The target is the flagellar protein FlbD from Micrococcales, or possibly one domain of it. Its site combines a largely hydrophobic helical surface with a more polar patch near the N-terminus.

Target sequence: MIVVTRLDGRHFAVNPDLIERIFESPDTTLVMADGARFIVTEAMVEVIEKIAHFRARVISIAYNDDDEGATTRTSPRLSIIHPTGPAGGATTGGH

The binder is a 66-residue miniprotein with two helices joined by a loop.

Starting sequence: QNSLEREIRKIKIARTERNIKIYEKALEKLERRGDDDEELIREIKINLMELRRMLRKLMEELAAEQ

Structure prediction before any mutation:
Amino acid sequence: MIVVTRLDGRHFAVNPDLIERIFESPDTTLVMADGARFIVTEAMVEVIEKIAHFRARVISIAYNDDDEGATTRTSPRLSIIHPTGPAGGATTGGH
Amino acid sequence: QNSLEREIRKIKIARTERNIKIYEKALEKLERRGDDDEELIREIKINLMELRRMLRKLMEELAAEQ
Repeated sequence: MIVVTRLDGRHFAVNPDLIERIFESPDTTLVMADGARFIVTEAMVEVIEKIAHFRARVISIAYNDDDEGATTRTSPRLSIIHPTGPAGGATTGGH
Repeated sequence: QNSLEREIRKIKIARTERNIKIYEKALEKLERRGDDDEELIREIKINLMELRRMLRKLMEELAAEQ
């Protein structure tokens, strides 16, 4: 969920996955998957940043293998300690 | 004809299913870890309910076009 503000000042939460399009004309308009439209006071860039932040948080949780407890140490928020395959992936066998 | 609209609806269905899987996996991990993400767990549960409703509606519309 992200929180946005209608023109009348009322706040509401929006599921970003239901937003189909965003445009400015000049106010930011959210076009929902069901065809509903909301005009919000936030700039389009701010709405996009809120969406990106929420999605990044969810994806990180879903696919963070470090939570399996395989490592015996706590990692900082940025865990770029051992990049395996710095040029394009973890390849093991040359030929 | 309706074939373009049907293909667009199939794409929306596939995207919705993928997003549901991402949320389900995140929720599973959050519930296993416990307690410091209760607000996020609630938000993800709400998002899942909305996506599942949207998926059901999309599938009903696709079946009705048959």

All structures and binding outcomes here come from computation, not experiment. Each trial mutates the parent sequence, meaning the best design so far, and is compared with it.

## Trial 1

Q: What does E43S+N47K+L51N do to the starting design?

A: It is predicted to be severely damaging. In binder helix 2, Glu43 and Asn47 originally rest on target Met1, Asn47 also meets target Asn15, and Leu51 lies against target Asp17. The variant cannot be placed reliably, so its contacts cannot identify a culprit.

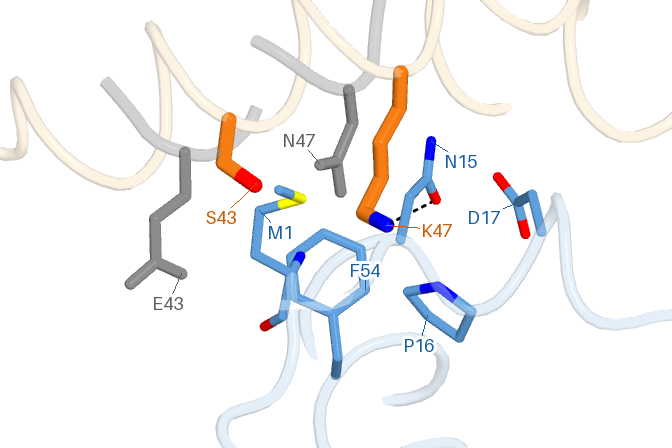
N47K and E43S, with old side chains gray and new ones orange, beside target Met1, Asn15 and Asp17 in blue. Here and below, any dashes link polar atoms that lie close in one sampled model; the text counts only contacts that most of the models share.

## Trial 2

Q: How does A26L+R33N+N47Y fare?

A: It is far inferior by the score, with no dependable binding arrangement. Binder Ala26 originally fits against target Ile61 and Ala62, and binder Asn47 against target Met1 and Asn15. Extra bulk at either position could crowd the interface.

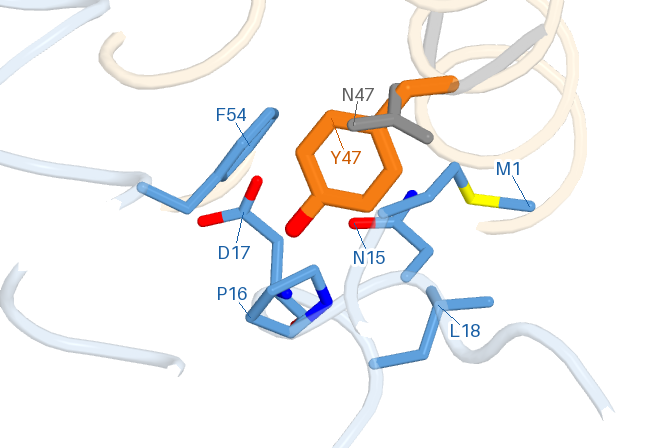
N47Y laid onto the earlier pose, near target Met1, Asn15 and Pro16.

## Trial 3

Q: What follows from K25R+N47D+M54Y?

A: The set is computed to be highly favorable and enters the parent sequence. Binder Arg25 adds a hydrogen bond to the backbone of target Ala62, and Asp47 adds one to that of target Met1. Binder Tyr54 covers target Leu18, as methionine did, and also reaches target Ala33. These gains may outweigh a lost salt bridge to target Arg57, but no mutation is isolated.

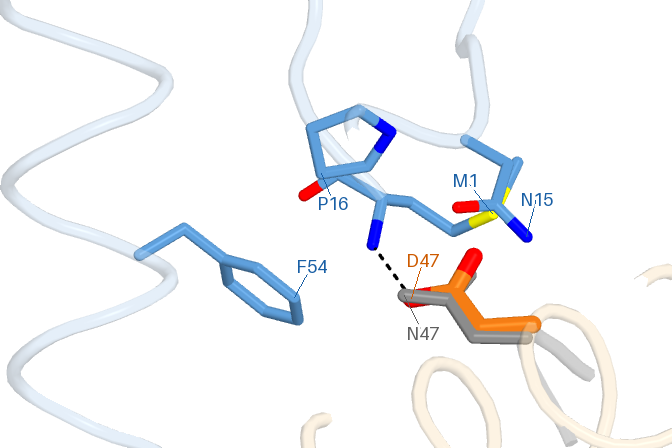
N47D beside target Met1, Asn15, Pro16 and Phe54.

## Trial 4

Q: How does E7L+N19F+E50Q compare?

A: It is inferior by the score. Binder Gln50 loses glutamate's hydrogen bond to target Asn15, while Phe19 sets a nonpolar ring against the target's charged Asp17. Either could be costly. Binder position 7 stays off the interface.

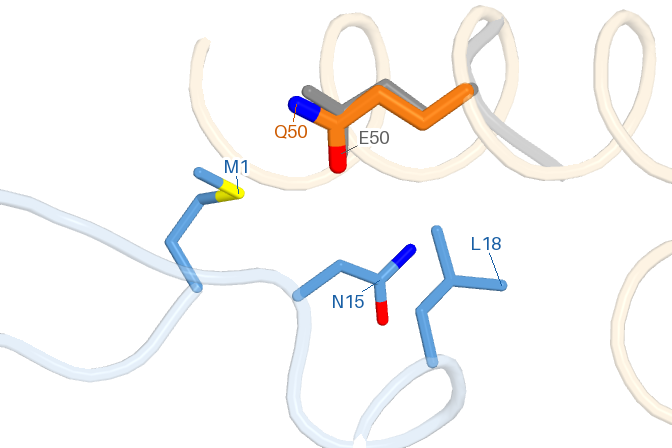
E50Q near target Met1, Asn15 and Leu18.

## Trial 5

Q: What is the effect of K12F+R25A+K57R?

A: The computed effect is unfavorable. Binder Phe12 cannot keep lysine's salt bridge to target Glu20. Binder Ala25 still touches target Ala62 but gives up the backbone hydrogen bond and the contact with target Tyr63. Binder position 57 remains peripheral, making the other two likelier causes.

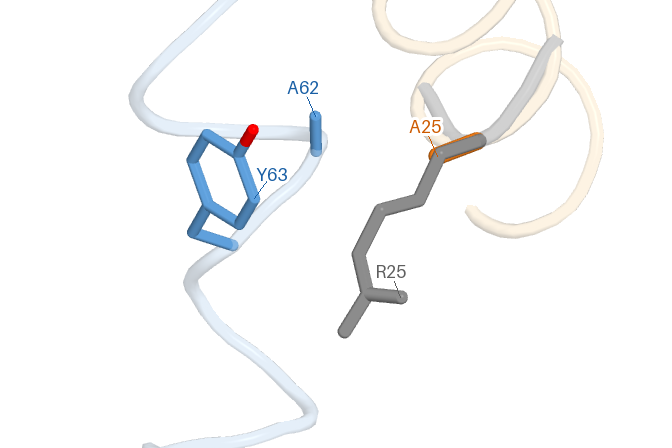
R25A beside target Ala62 and Tyr63.

## Trial 6

Q: What happens with R15M+D37N+L51E?

A: This set is predicted to be damaging. Binder Leu51 lay against target Asp17 and Leu18. Glutamate gains a hydrogen bond to target Asn15 but brings negative charge close to Asp17, suggesting repulsion. The other two positions make no lasting contact.

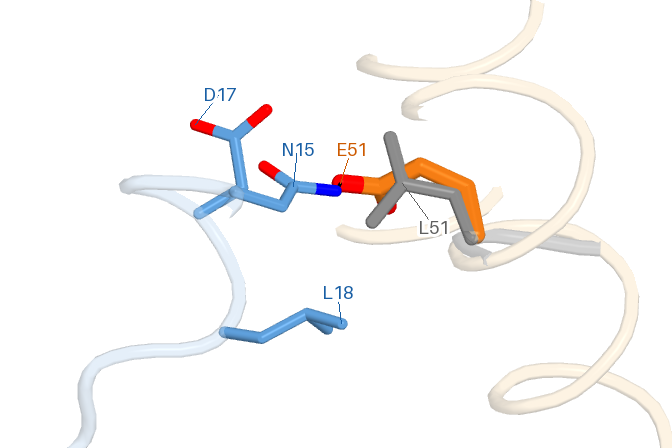
L51E near target Asn15, Asp17 and Leu18, with the old binder laid onto the new pose.

## Trial 7

Q: Where does K12Y+R15H+Y54F rank?

A: By the score, it is far inferior. Binder Tyr12 replaces the salt bridge to target Glu20 with a hydrogen bond. Binder Phe54 keeps the contacts with target Leu18 and Ala33, and binder His15 stays clear. The lost charge pair is a plausible but unproven cause.

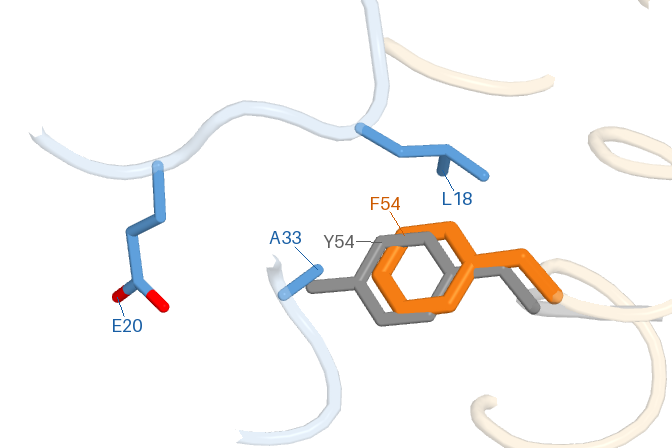
Y54F beside target Leu18, Glu20 and Ala33.

## Trial 8

Q: What does I46K+E50D+K57E do?

A: It is computed to be unfavorable. Binder Asp50 loses the hydrogen bond to target Asn15, probably because it is shorter than glutamate. Binder Lys46 still touches target Met1, though it is less hydrophobic than isoleucine, and Glu57 loses only a marginal contact.

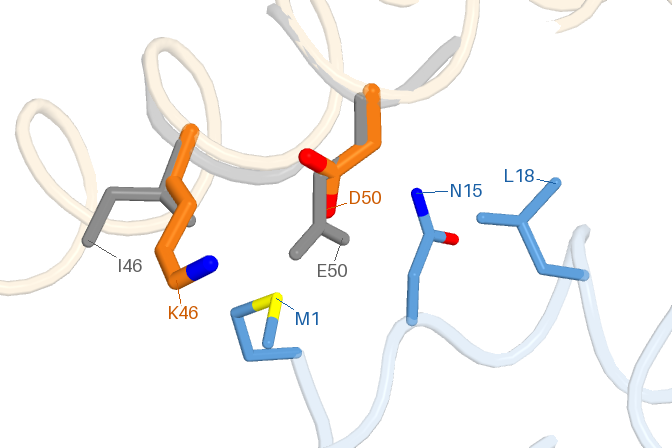
E50D and I46K near target Met1, Asn15 and Leu18.

## Trial 9

Q: How does I11V+L51R+K57G turn out?

A: It is predicted to be very damaging. Binder Arg51 gains a salt bridge to target Asp17 but loses leucine's contact with target Leu18. Glycine may also loosen binder helix 2, while position 11 stays off the target. A new charge pair does not guarantee improvement.

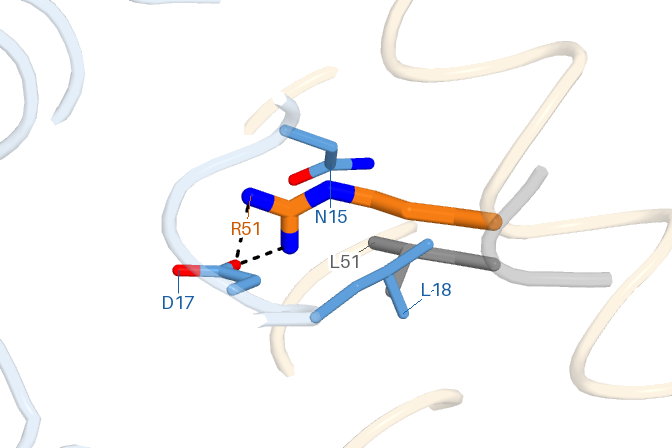
L51R beside target Asn15, Asp17 and Leu18.

## Trial 10

Q: What comes of K29R+R33N+L51K?

A: The computed result is strongly unfavorable. Binder Lys51 pairs with target Asp17 and leaves target Leu18, while binder Tyr23 and Asp47 each lose some packing. A long cation may disturb this cluster. Binder Arg29 also moves a backbone hydrogen bond from target Ala62 to Ile61, so the cause is uncertain.

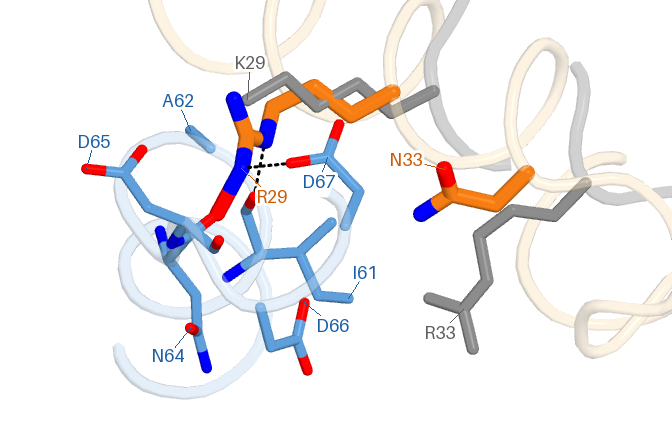
K29R and R33N near target Ile61, Ala62 and Asp65.

## Trial 11

Q: How does R15G+Y23V+K57N fare?

A: It is much inferior by the score. Binder Tyr23 hydrogen-bonds to target Asp17 and nestles against target Phe54 and Val58, whereas the small valine only grazes this surface. That loss probably matters, although glycine could also weaken binder helix 1.

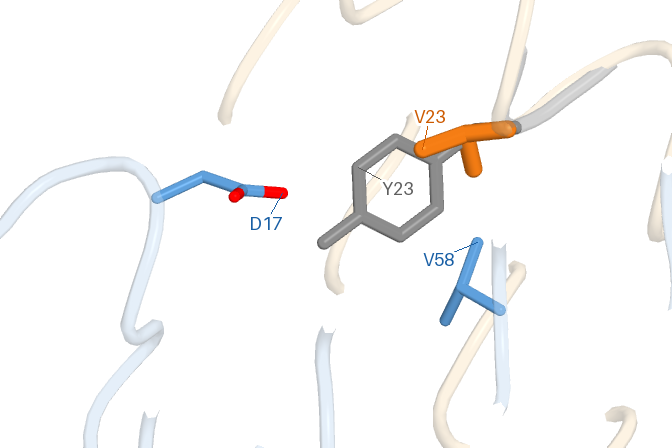
Y23V near target Asp17 and Val58, with the old binder laid onto the new pose.

## Trial 12

Q: What is the outcome of L30Y+R33S+L40E?

A: The combination is predicted to be highly damaging. Binder Glu40 trades leucine's packing against target Arg57 for a salt bridge, and Tyr30 keeps the contact with target Ile61. Leucine may fit these spots better, but the contacts do not explain so large a drop.

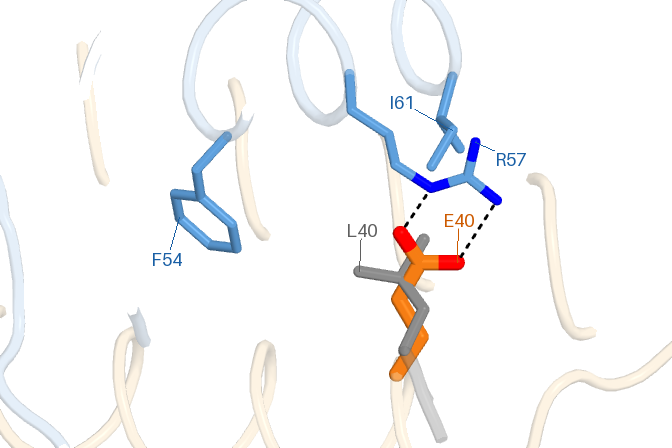
L40E beside target Phe54, Arg57 and Ile61.

## Trial 13

Q: How does E43S+D47N+E65M compare?

A: It is predicted to be tolerated, ranking about level, and is not carried forward. Binder Asn47 preserves aspartate's contacts with target Met1 and Asn15, suggesting that the charge is dispensable. Binder Ser43 adds a hydrogen bond to the Met1 backbone, and binder Met65 stays clear.

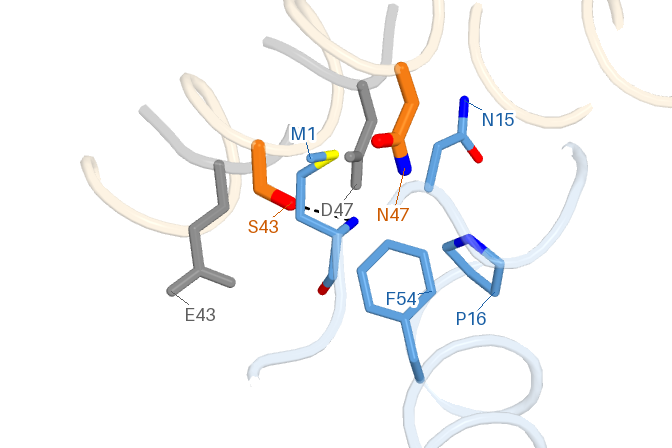
D47N and E43S near target Met1, Asn15 and Phe54.

## Trial 14

Q: What happens with R15N+Y23R+R33N?

A: The set is computed to be unfavorable. Binder Arg23 forms a salt bridge with target Asp17 but loses tyrosine's packing against target Phe54 and Val58. Since the other two positions make no lasting contact, charge appears a poor substitute for the ring.

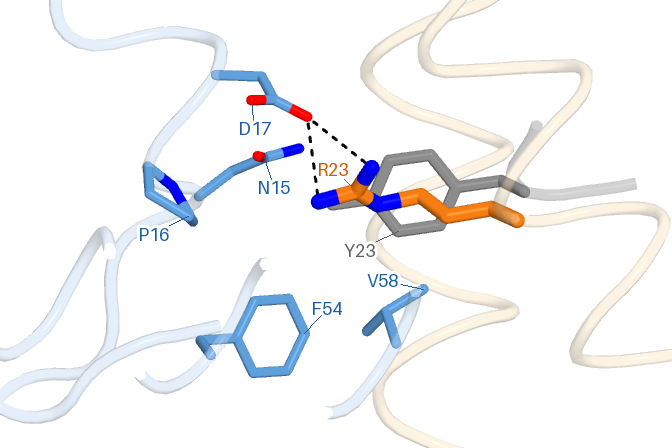
Y23R beside target Asp17, Phe54 and Val58.

## Trial 15

Q: What does I22T+E43S+L51N do?

A: It is predicted to be advantageous and joins the parent sequence. Binder Thr22 keeps the contact with target Tyr63 and adds target Ile59, while Ser43 hydrogen-bonds to the target's Met1 backbone. Binder Asn51 replaces leucine's packing with hydrogen bonds to target Asn15 and Asp17, as suits an amide that both donates and accepts. Credit cannot be divided, but E43S and L51N also appeared in trial 1, casting suspicion there on N47K.

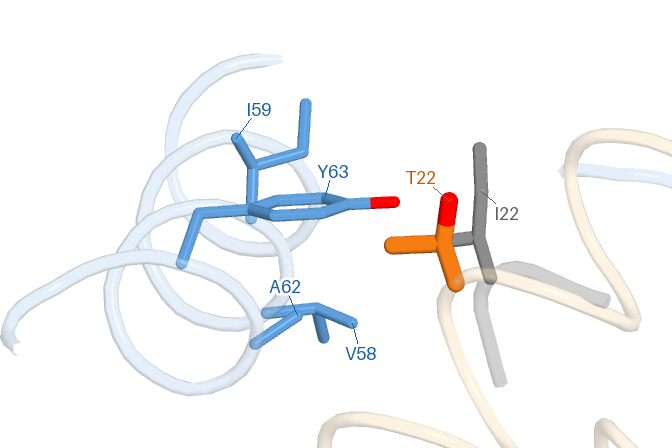
I22T near target Val58, Ile59, Ala62 and Tyr63.

## Trial 16

Q: Where does R25N+K29R+E50Q rank?

A: It is about equal by the score, and the parent sequence stays. Binder Asn25 loses its hold on target Tyr63 and its hydrogen bond to target Ala62. Binder Arg29 may compensate by bonding to the backbones of target Ala62 and Asn64. Unlike in trial 4, binder Gln50 keeps the bond to target Asn15.

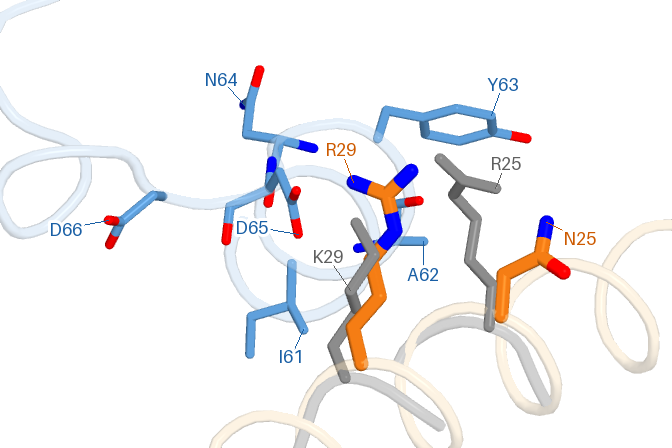
K29R and R25N beside target Ile61, Ala62, Tyr63 and Asn64.

## Trial 17

Q: What follows from R15K+D47S+Y54P?

A: It is computed to be very unfavorable. Binder Pro54 gives up nearly all the ring's contact with target Leu18 and Ala33, and probably distorts helix 2. Binder Ser47 keeps the hydrogen bond to target Met1 but loses aspartate's packing, and binder Asn51 loses its bond to target Asn15.

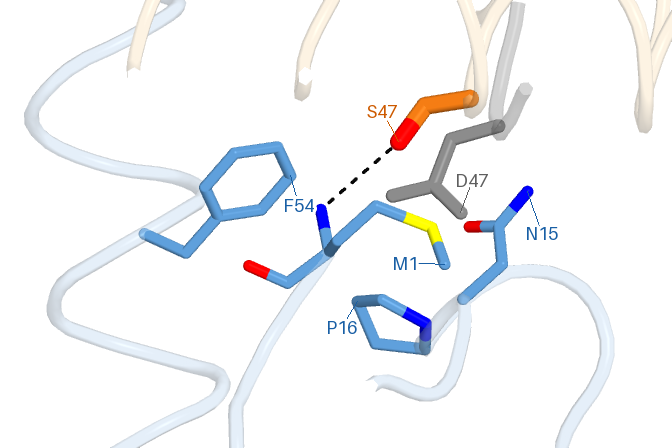
D47S near target Met1, Asn15, Pro16 and Phe54.

## Trial 18

Q: How does R18Y+S43M+N51H turn out?

A: By the score, it is inferior. Binder His51 bonds to target Asp17 but no longer to target Asn15. Binder Met43 reaches target Phe54 but loses the hydrogen bond to target Met1, and binder Tyr18 only brushes target Tyr63. The added packing apparently does not repay the lost bonds.

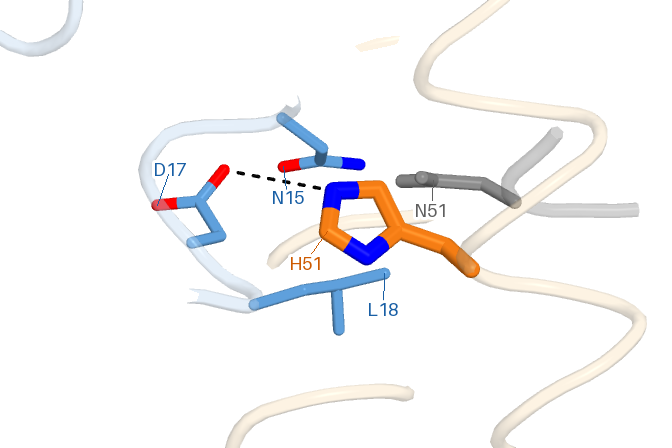
N51H beside target Asn15, Asp17 and Leu18.

## Trial 19

Q: What is the effect of R15V+R33Q+Y54F?

A: It is predicted to be tolerated, with little change, and is not adopted. Binder Gln33 loses a salt bridge to target Asp65, while binder Phe54 still covers target Leu18 and Ala33. The tyrosine hydroxyl seems unnecessary, which points toward K12Y or R15H in trial 7.

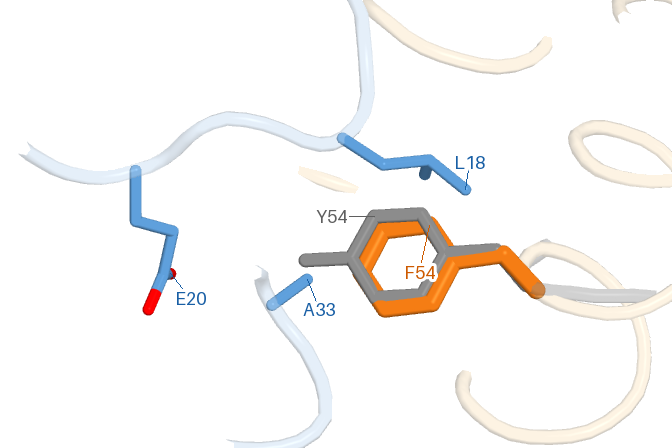
Y54F near target Leu18, Glu20 and Ala33.

## What the target wants

The best design comes from trial 15 and carries I22T+K25R+E43S+N47D+L51N+M54Y. It is far superior to the start by the score, and its interface is predicted with confidence.

Final sequence: QNSLEREIRKIKIARTERNIKTYERALEKLERRGDDDEELIRSIKIDLMENRRYLRKLMEELAAEQ

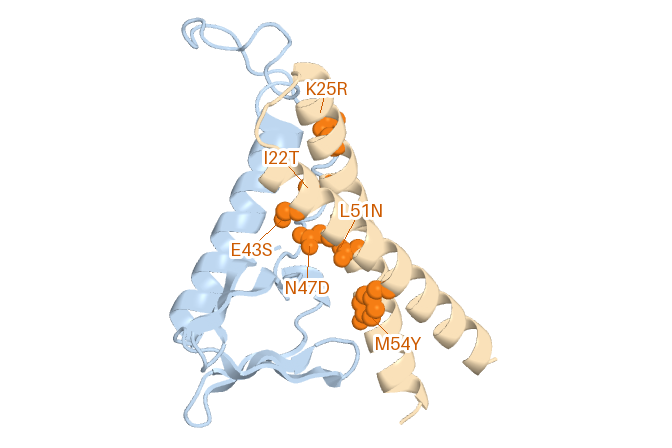
The final complex, with the target pale blue, the binder pale orange and side chains that differ from the start as orange spheres.

On binder helix 1, the predictions favor Tyr23, which spans the target's charged Asp17 and hydrophobic Phe54 and Val58, and Lys12 opposite target Glu20. Binder Thr22, Ala26 and Leu30 fit the target's helical surface, while long basic side chains at 25 and 29 reach its backbone.

On binder helix 2, they favor Leu40 against target Arg57 and an aromatic ring at 54 over target Leu18 and Ala33. Between these, target Met1, Asn15 and Asp17 suit hydrogen-bonding partners: serine at 43, aspartate or asparagine at 47, asparagine at 51, and glutamate at 50, or glutamine if its bond survives.

The predictions disfavor designs with bulky residues at binder position 47, charge at 51, no ring at 23, or proline or glycine within the helices. They also discourage trading close packing for a salt bridge. Because every trial combines mutations, these preferences remain inferences.